Editing a nanobody against a ComFB family protein

The target was a late competence development protein of the ComFB family from Savagea, possibly a single domain of it. The site lay on its helices, where hydrophobic side chains sat among charged ones, and the binder was a nanobody of 118 residues.

Target sequence: MIVNVMEEVVEEVLKRYRTELKLCCDCQHCTTDVKALALNDLTPKYVTNPNHSVYVRAVLEGDPQEVTKLLSVVTRAASKVSANPRCSANSTRE

Starting nanobody: QVQLVESGGGLVQAGGSLRLSCAASRSTFILGRMGWYRQAPGKQRELVADISVLGGTNYADSVKGRFTIARDNAKNTAYLQMNSLKPEDTAVYYCNAEAGILGPRELWGQGTQVTVSS

Computed backbone of the complex, before any changes:
């Protein structure tokens, strides 16, 4: 089995910075949509051993360009989803 | 090792201003949340202000409108502008930061004394 470590990284960014990312809601639909959009704009980091995710995270944290890209990509994805959320098409309140 | 270096404390008259700085030594990575706590004699350490890597700020009610926190991610430095200082603001101010944007590990500065005379 292979795992893209960036999936857990994006999810952690969403959890830690949700308020500042101005997500329209905490629902799983919006979170999943943001995660998908962000992952499509990031370079995947595949591993075959989940225990290697700590190493991949450490390499990412040690590269300011990659951290800046990660934050920028997730911020843009959150903005796109919040502009047209699918979870509350007829009941959304701004 | 990465250490937080604090500066800018001192003695000031009530109504005066001070600007604290906190910089990471020899860091090649971006710090996560950065902020200041303060501890007056005989009191517990309390949050004063913090700022996230995305710029979101949080202030203790006692300092809102008087203190402003900012950061420069390129320098891994945070600044606390303290205006309209009161004798109640007298304390040792400690810088605190998260080591990386995802890590739970915290870094603490040595503390800097701020004394506000009436």
């Amino acid at each position: 089995m292979i795992v893209n470590v960036m999936e857990e990284v994006v999810e952690e960014v969403l959890k830690r910075y949700r308020t500042e990312l101005k997500l329209c809601c905490d629902c799983q639909h919006c979170t999943t949509d943001v995660k998908a959009l962000a992952l499509n704009d990031l370079t995947p980091k595949y591993v075959t051993n989940p225990n290697h995710s700590v190493y991949v995270r450490a390499v990412l944290e040690g590269d300011p360009q990659e951290v800046t890209k990660l934050l920028s990509v997730v911020t843009r994805a959150a903005s796109k989803v919040s502009a047209n959320p699918r979870c509350s098409a007829n009941s959304t309140r701004e | 090792q990465v250490q937080l270096v604090e500066s800018g404390g001192g003695l000031v008259q009530a109504g005066g201003s001070l600007r604290l700085s906190c910089a990471a030594s020899r860091s090649t990575f971006i710090l996560g949340r950065m902020g200041w706590y303060r501890q007056a004699p005989g009191k517990q350490r309390e949050l004063v202000a913090d700022i996230s890597v995305l710029g979101g700020t949080n202030y203790a009610d006692s300092v809102k409108g008087r203190f402003t926190i900012a950061r420069d991610n390129a320098k891994n430095t945070a600044y606390l502008q303290m205006n309209s200082l009161k004798p109640e603001d007298t304390a040792v101010y400690y810088c605190n930061a998260e080591a990386g944007i995802l890590g739970p590990r915290e870094l603490w500065g040595q503390g800097t004394q701020v004394t506000v005379s009436s």

Numbering runs sequentially along each chain, with no antibody scheme. All structures and binding effects here came from computation, and none were measured.

At the start, the nanobody's CDR1 loop rested on target P64 and V67, CDR2 covered target Y17, E20, L21 and L71, and CDR3 ran past target R16 and E61. Each design was made from the best so far, the current lead, which was initially the starting nanobody.

The first design combined L54M and G56M in CDR2 with L102D in CDR3. L54 had nestled against target Y17, E20, L21 and L71, and the G56 backbone had hydrogen-bonded to target E20. L102 had touched target E12 and E61, with a backbone hydrogen bond to the latter. As a result of these edits, predicted affinity fell sharply, and no reliable binding arrangement emerged. An aspartate near glutamates may have been repelled, but the edits' effects could not be separated.

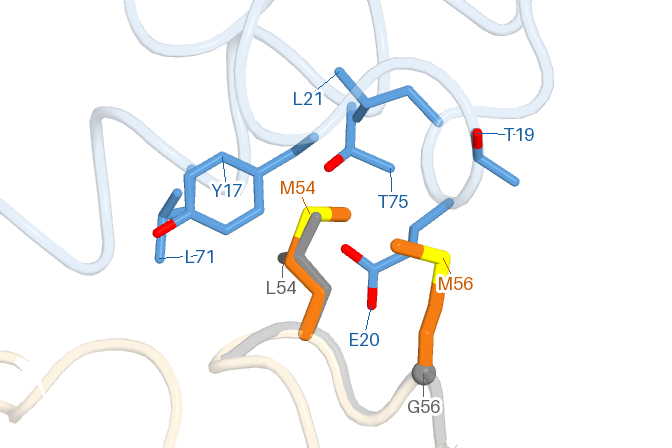
L54M and G56M laid onto the lead's pose, with old side chains in gray, new ones in orange, and target Y17, E20, L21 and L71 in blue. Only one of the repeated predictions is pictured each time, with dashes for its possible hydrogen bonds; the text follows the consensus of the predictions, so the two can differ.

The next design made only L102A, shortening the leucine that lay against target E12 and E61. Taken on its own, this edit appeared to strongly disfavor binding in the model, which could no longer place the nanobody with confidence. Alanine can still make backbone hydrogen bonds, so the missing side-chain bulk was the likelier cause.

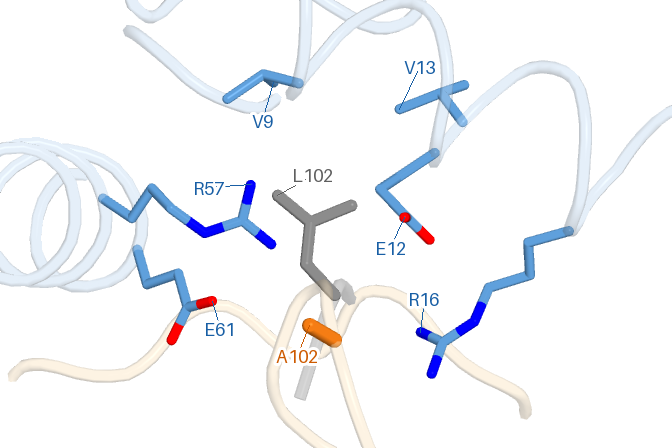
L102A beside target E12, V13, R16 and E61.

F29V, G56D and G100L then changed all three loops together. F29 in CDR1 had grazed target E61 and G62, G56 had bonded to target E20 through its backbone, and G100 in CDR3 had just brushed target E61. The predicted outcome was a greatly destabilized complex with no dependable geometry. Charge repulsion at target E20, the loss of an aromatic ring and the loss of a flexible glycine were all plausible causes.

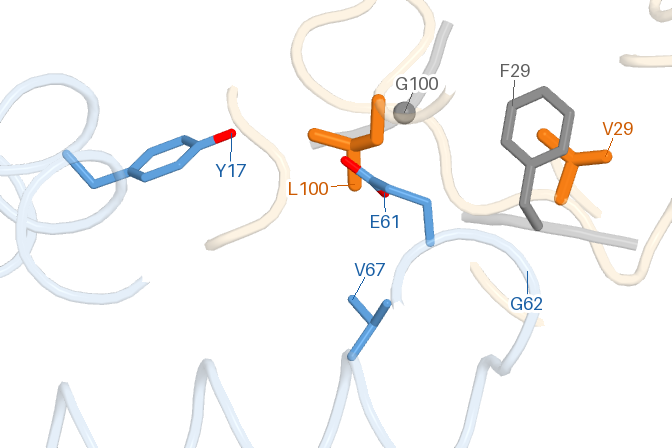
G100L and F29V laid onto the lead's pose, near target Y17, E61, G62 and V67.

I101L altered a CDR3 residue whose side chain pressed on target V67 and L71 while its backbone hydrogen-bonded to target R16, Y17 and E61. With the current lead as the baseline, the edit lowered computed affinity by a wide margin and left the docking uncertain. Leucine is as large as isoleucine but branches farther from the backbone, which suggested that shape mattered here.

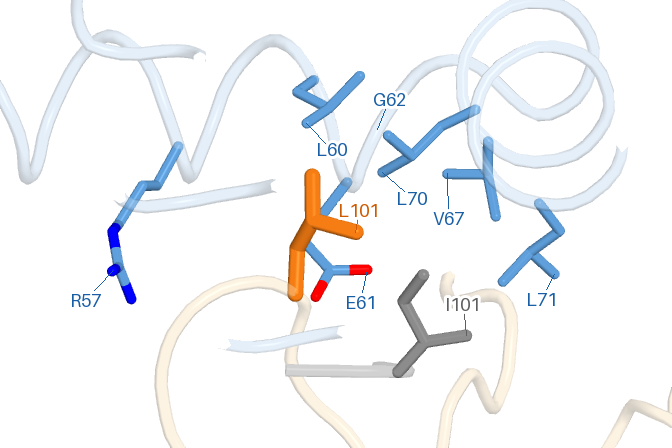
I101L laid onto the lead's pose, among target E61, V67, L70 and L71.

G56R put a long, positive side chain on the CDR2 glycine whose backbone had bonded to target E20. The edit was worth a look because it hardly moved predicted binding, and it was not kept. The arginine lay against target E20 without forming a salt bridge, so its packing may simply have made up for the backbone bond it replaced.

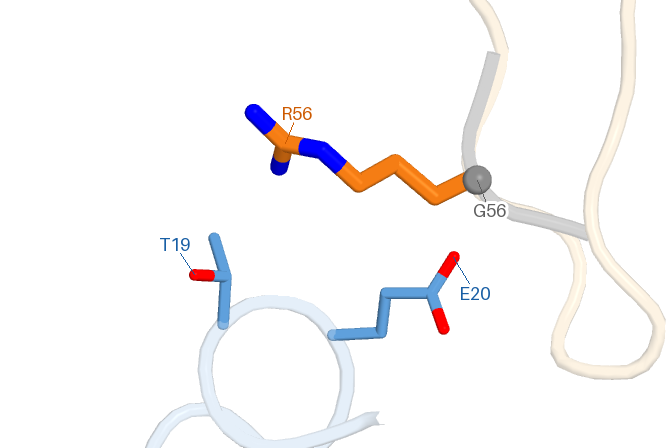
G56R next to target T19 and E20.

S52A removed the CDR2 hydroxyl that had hydrogen-bonded to target E20. The model suggested that this severely hindered recognition of the target, and it offered no trustworthy complex. Alanine probably gave up the bond while being too small to supply much packing in return.

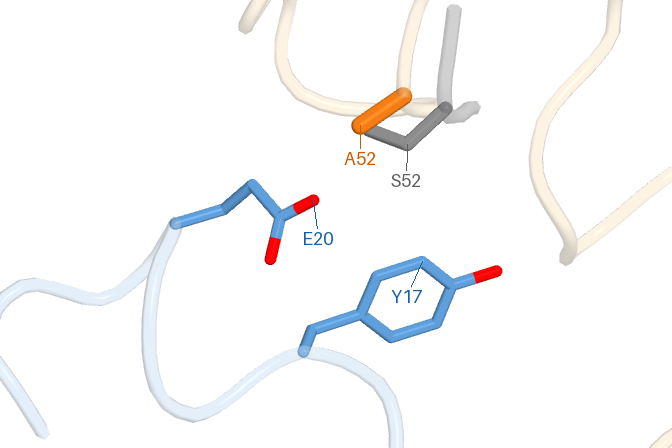
S52A with target Y17 and E20.

I101K placed a charge where the isoleucine had met target V67 and L71. As a result, expected affinity dropped steeply, and the nanobody had no clear position on the target. Lysine is costly to bury against hydrophobic residues and, like leucine, lacks isoleucine's branch beside the backbone. Either feature could have contributed.

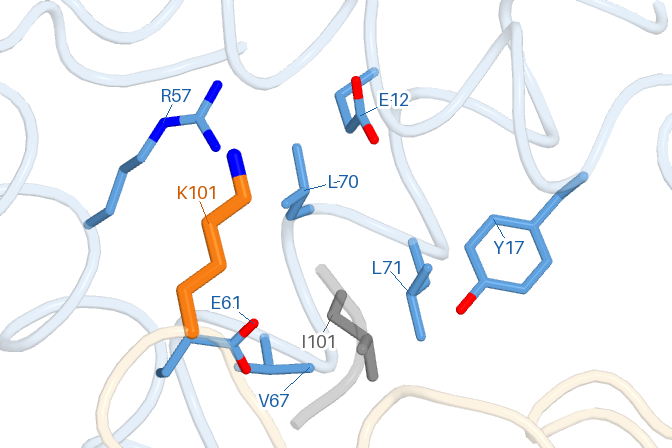
I101K laid onto the lead's pose, near target E61, V67, L70 and L71.

V53I added one carbon to the CDR2 valine that sat against target Y17 and L71. By itself, the edit was predicted to disfavor binding heavily. No credible structure was available to explain why, though the space beside those target residues may have been too tight for anything larger than valine.

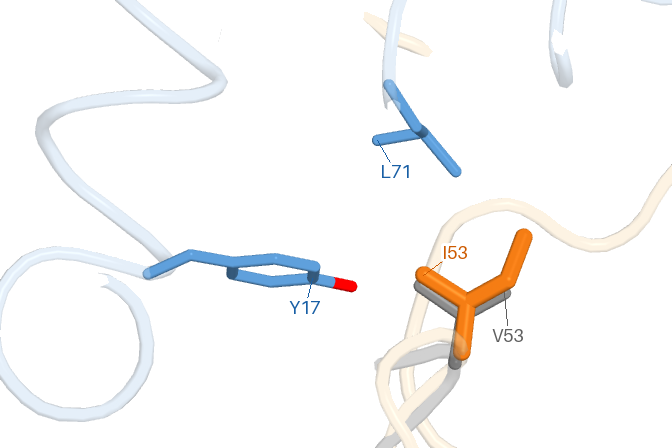
V53I facing target Y17 and L71.

Another design joined I30V, G56W and I101H. I30 in CDR1 had rested on target P64 and V67, G56 had bonded to target E20, and I101 had leaned on target V67 and L71. The computed outcome was a much less stable complex whose arrangement was unresolved. A polar ring at nanobody position 101 was a reasonable suspect, given the earlier substitutions there, but the smaller valine or the bulky tryptophan could also have hurt.

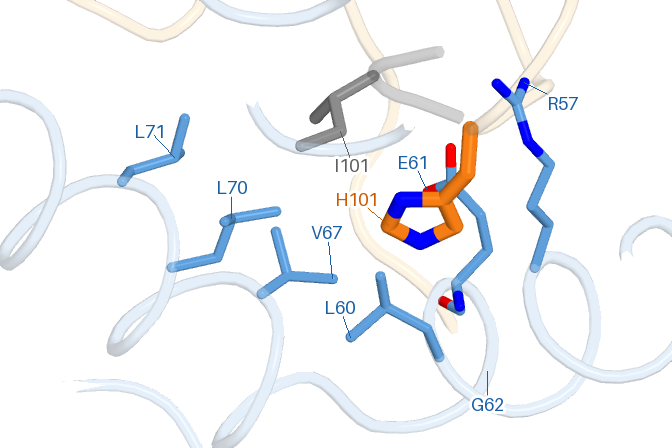
I101H laid onto the lead's pose, among target E61, V67, L70 and L71.

G56K brought a lysine to the glycine whose backbone had engaged target E20. Compared with the current lead, it kept predicted affinity near baseline and was not carried forward. The lysine settled against target E20, while nanobody L54 lost touch with target L71. As with arginine, there seemed to be room for a long positive side chain but no net reward.

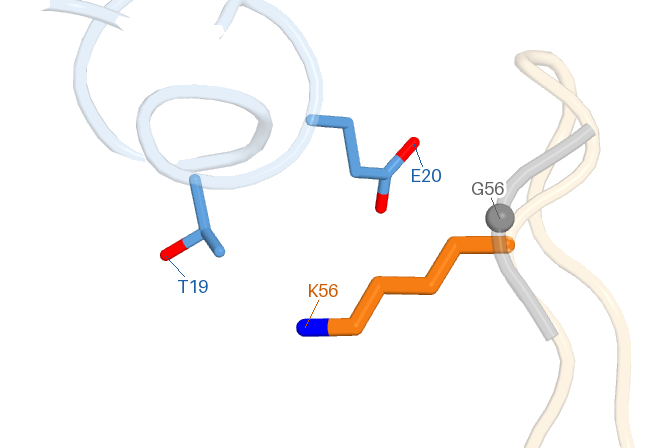
G56K beside target T19 and E20.

R33K exchanged positive residues in CDR1, where the arginine had only skimmed target E20. This edit was notable for leaving modelled binding about where it was, so the lead retained R33. The lysine made no lasting contact with the target, and giving up such a faint interaction presumably cost little.

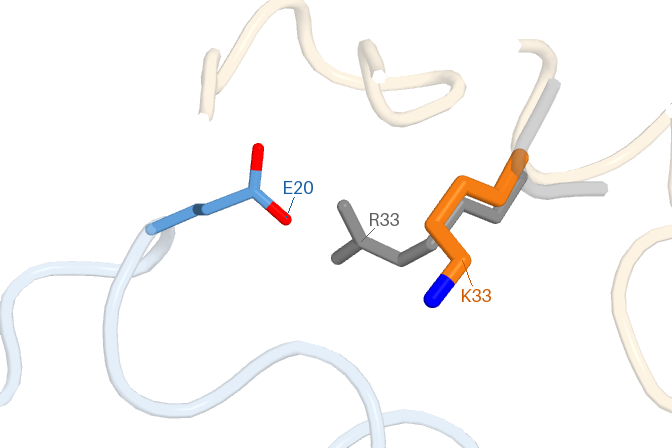
R33K and target E20.

L102Y put an aromatic ring in place of the leucine that touched target E12 and E61. The model indicated that recognition was badly hindered, with no convincing way to dock. Together with the alanine result, this pointed to a preference for a medium-sized aliphatic side chain.

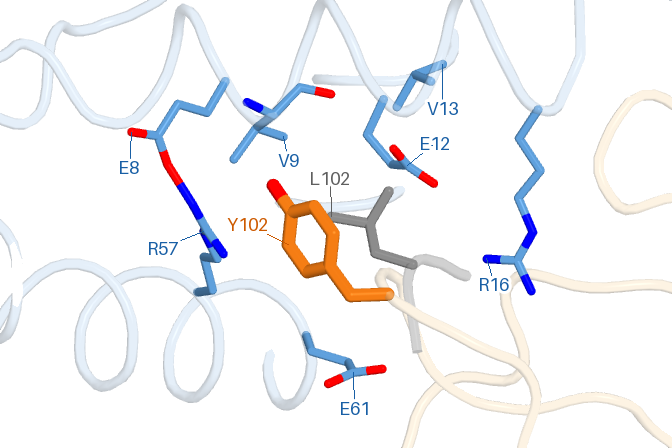
L102Y among target V9, E12, R16, R57 and E61.

F29Y added a hydroxyl to the CDR1 ring that had lightly brushed target E61 and G62. As a result, predicted affinity increased, and this design became the current lead. Y29 sat more firmly on target G62. Elsewhere, nanobody R33 gained a salt bridge to target E20, and the backbones of nanobody L102 and G103 took over from I101 in bonding to target R16. L102 also stopped packing against target E61. The benefit may therefore have come from a wider resettling of the loops as well as from the tyrosine's own contact.

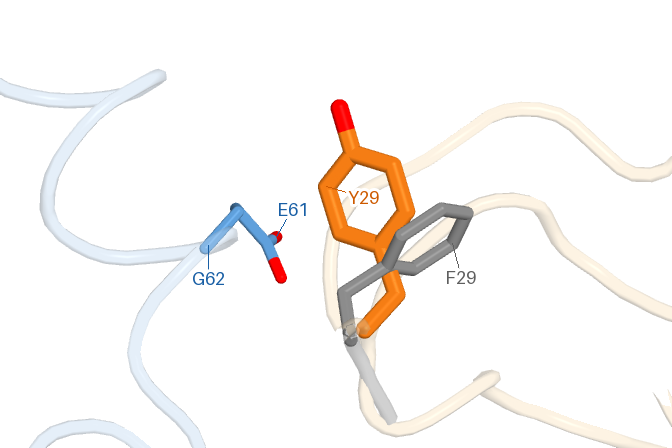
F29Y next to target E61 and G62.

With Y29 in place, L102I changed the branching of a residue that now lay on target E12 and V13 and made backbone hydrogen bonds to target R16 and E61. Taken alone, the edit appeared to disfavor modelled binding, and the lead stood. I102 touched target V9 and E61 and kept the backbone bond to E61. Target R16 lost its bonds to nanobody positions 102 and 103 and returned to I101, an exchange that the new packing apparently did not pay for.

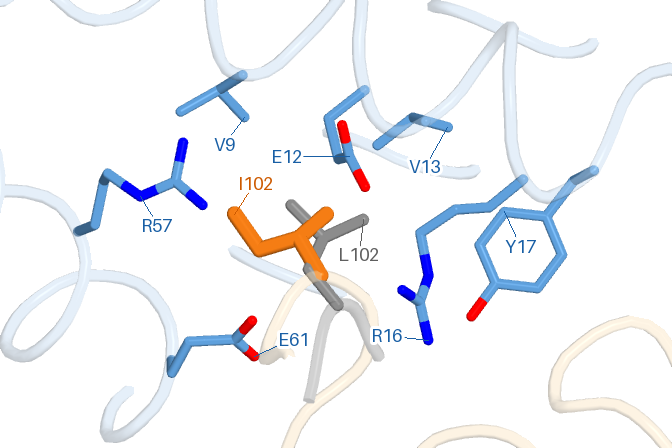
L102I with target V9, E12, V13, R16 and E61.

S52V replaced the serine that hydrogen-bonded to target E20 with a small, branched hydrophobic residue. The predicted outcome was a less stable complex, so the lead was unchanged. V52 packed against target Y17 and E20, but the salt bridge from nanobody R33 to E20 disappeared, as did the bond from nanobody G103 to target R16. Valine's packing may have partly offset the missing hydroxyl, which would fit the larger loss with alanine, although that edit was made on an earlier lead.

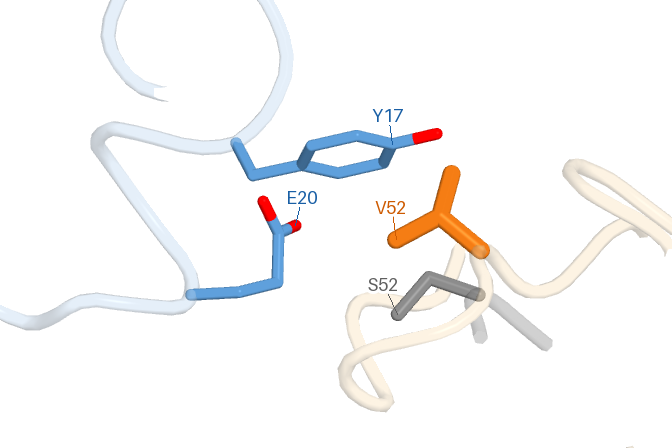
S52V beside target Y17 and E20.

The following design combined S52V, L102I and G103N. In the lead, S52 bonded to target E20, L102 lay on target E12 and V13, and the backbones of L102 and G103 held target R16. With the current lead as the baseline, the combination raised computed affinity, and all three edits were carried forward.

CDR3 now engaged a different patch. I102 fitted against target V9, R57, L60, E61 and L70, with backbone hydrogen bonds to R57 and E61. N103 lay along target R57, hydrogen-bonded to its side chain and backbone, and used its own backbone to bond to target E61. Nanobody P104 came to rest on target R16, while I101 moved a backbone bond from target Y17 to R16 and packed against Y17 instead. V52 again met target Y17 and E20, and nanobody E98 lost its salt bridge to target R16.

Two of these edits had been unfavorable separately. Asparagine may have anchored the loop where isoleucine could bury itself more fully, but G103N was never tried alone, so the credit belonged to the combination.

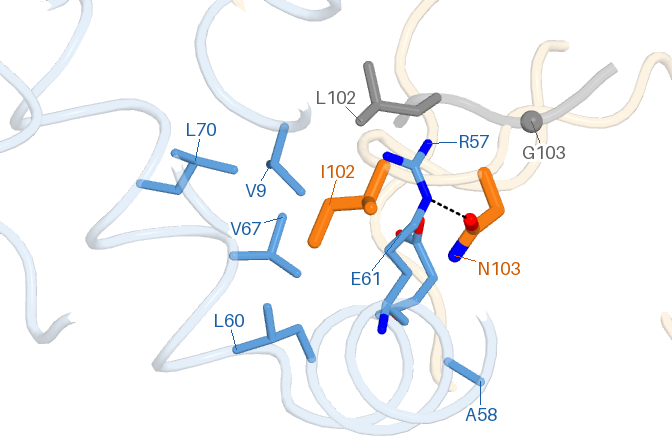
L102I and G103N among target V9, R57, L60, E61 and L70.

L54I reshaped the CDR2 leucine that contacted target Y17, E20, L21 and L71. The edit deserved a look because it improved predicted binding, making this design the current lead. I54 touched the same target residues, and nanobody I101 lost its packing against target Y17, so the contacts did not explain the gain. A closer fit or a stiffer loop was possible.

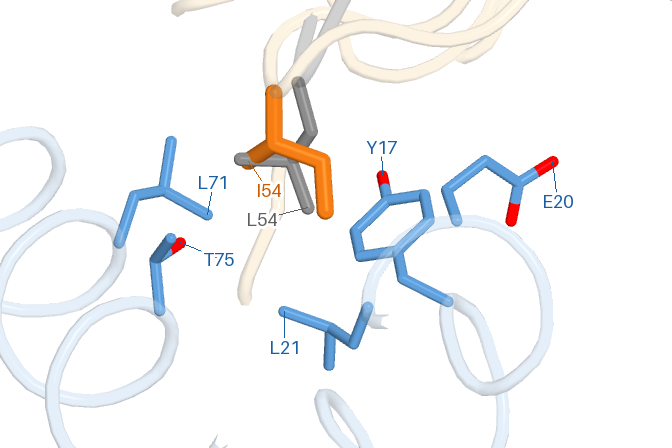
L54I with target Y17, E20, L21, L71 and T75.

That design was the best overall. It carried F29Y, S52V, L54I, L102I and G103N, had a confidently modelled interface, and was predicted to bind far better than the starting nanobody.

Final nanobody: QVQLVESGGGLVQAGGSLRLSCAASRSTYILGRMGWYRQAPGKQRELVADIVVIGGTNYADSVKGRFTIARDNAKNTAYLQMNSLKPEDTAVYYCNAEAGIINPRELWGQGTQVTVSS

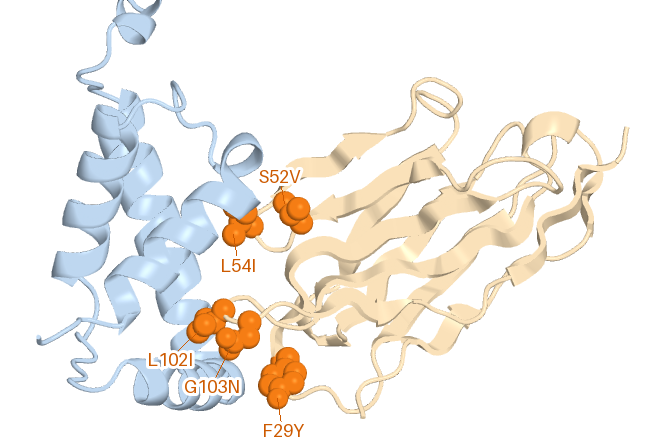
The whole final complex, with the target in pale blue, the nanobody in pale orange and the side chains that differ from the start as orange spheres.

Overall, the predictions favored branched aliphatic side chains on this target's hydrophobic surfaces. Nanobody V52, V53 and I54 covered the patch around target Y17, L21 and L71, nanobody I30 and I101 met target V67, and nanobody I102 reached target V9, L60 and L70. V52 and I102 were favored only as a set with N103, whose polar side chain engaged target R57. The preferred nanobody also had Y29 against target E61 and G62, R33 paired with target E20, E98 hydrogen-bonded to target Y17, and a CDR3 backbone bonded to target R16, R57 and E61.

The same predictions argued against leucine or lysine at nanobody position 101, isoleucine at 53, alanine at 52, and alanine or tyrosine at 102. A positive charge at 56 was tolerated but added nothing. Exact shape appeared to matter as much as hydrophobicity, since the choice between leucine and isoleucine shifted expected affinity in either direction, depending on the position and the edits that accompanied it.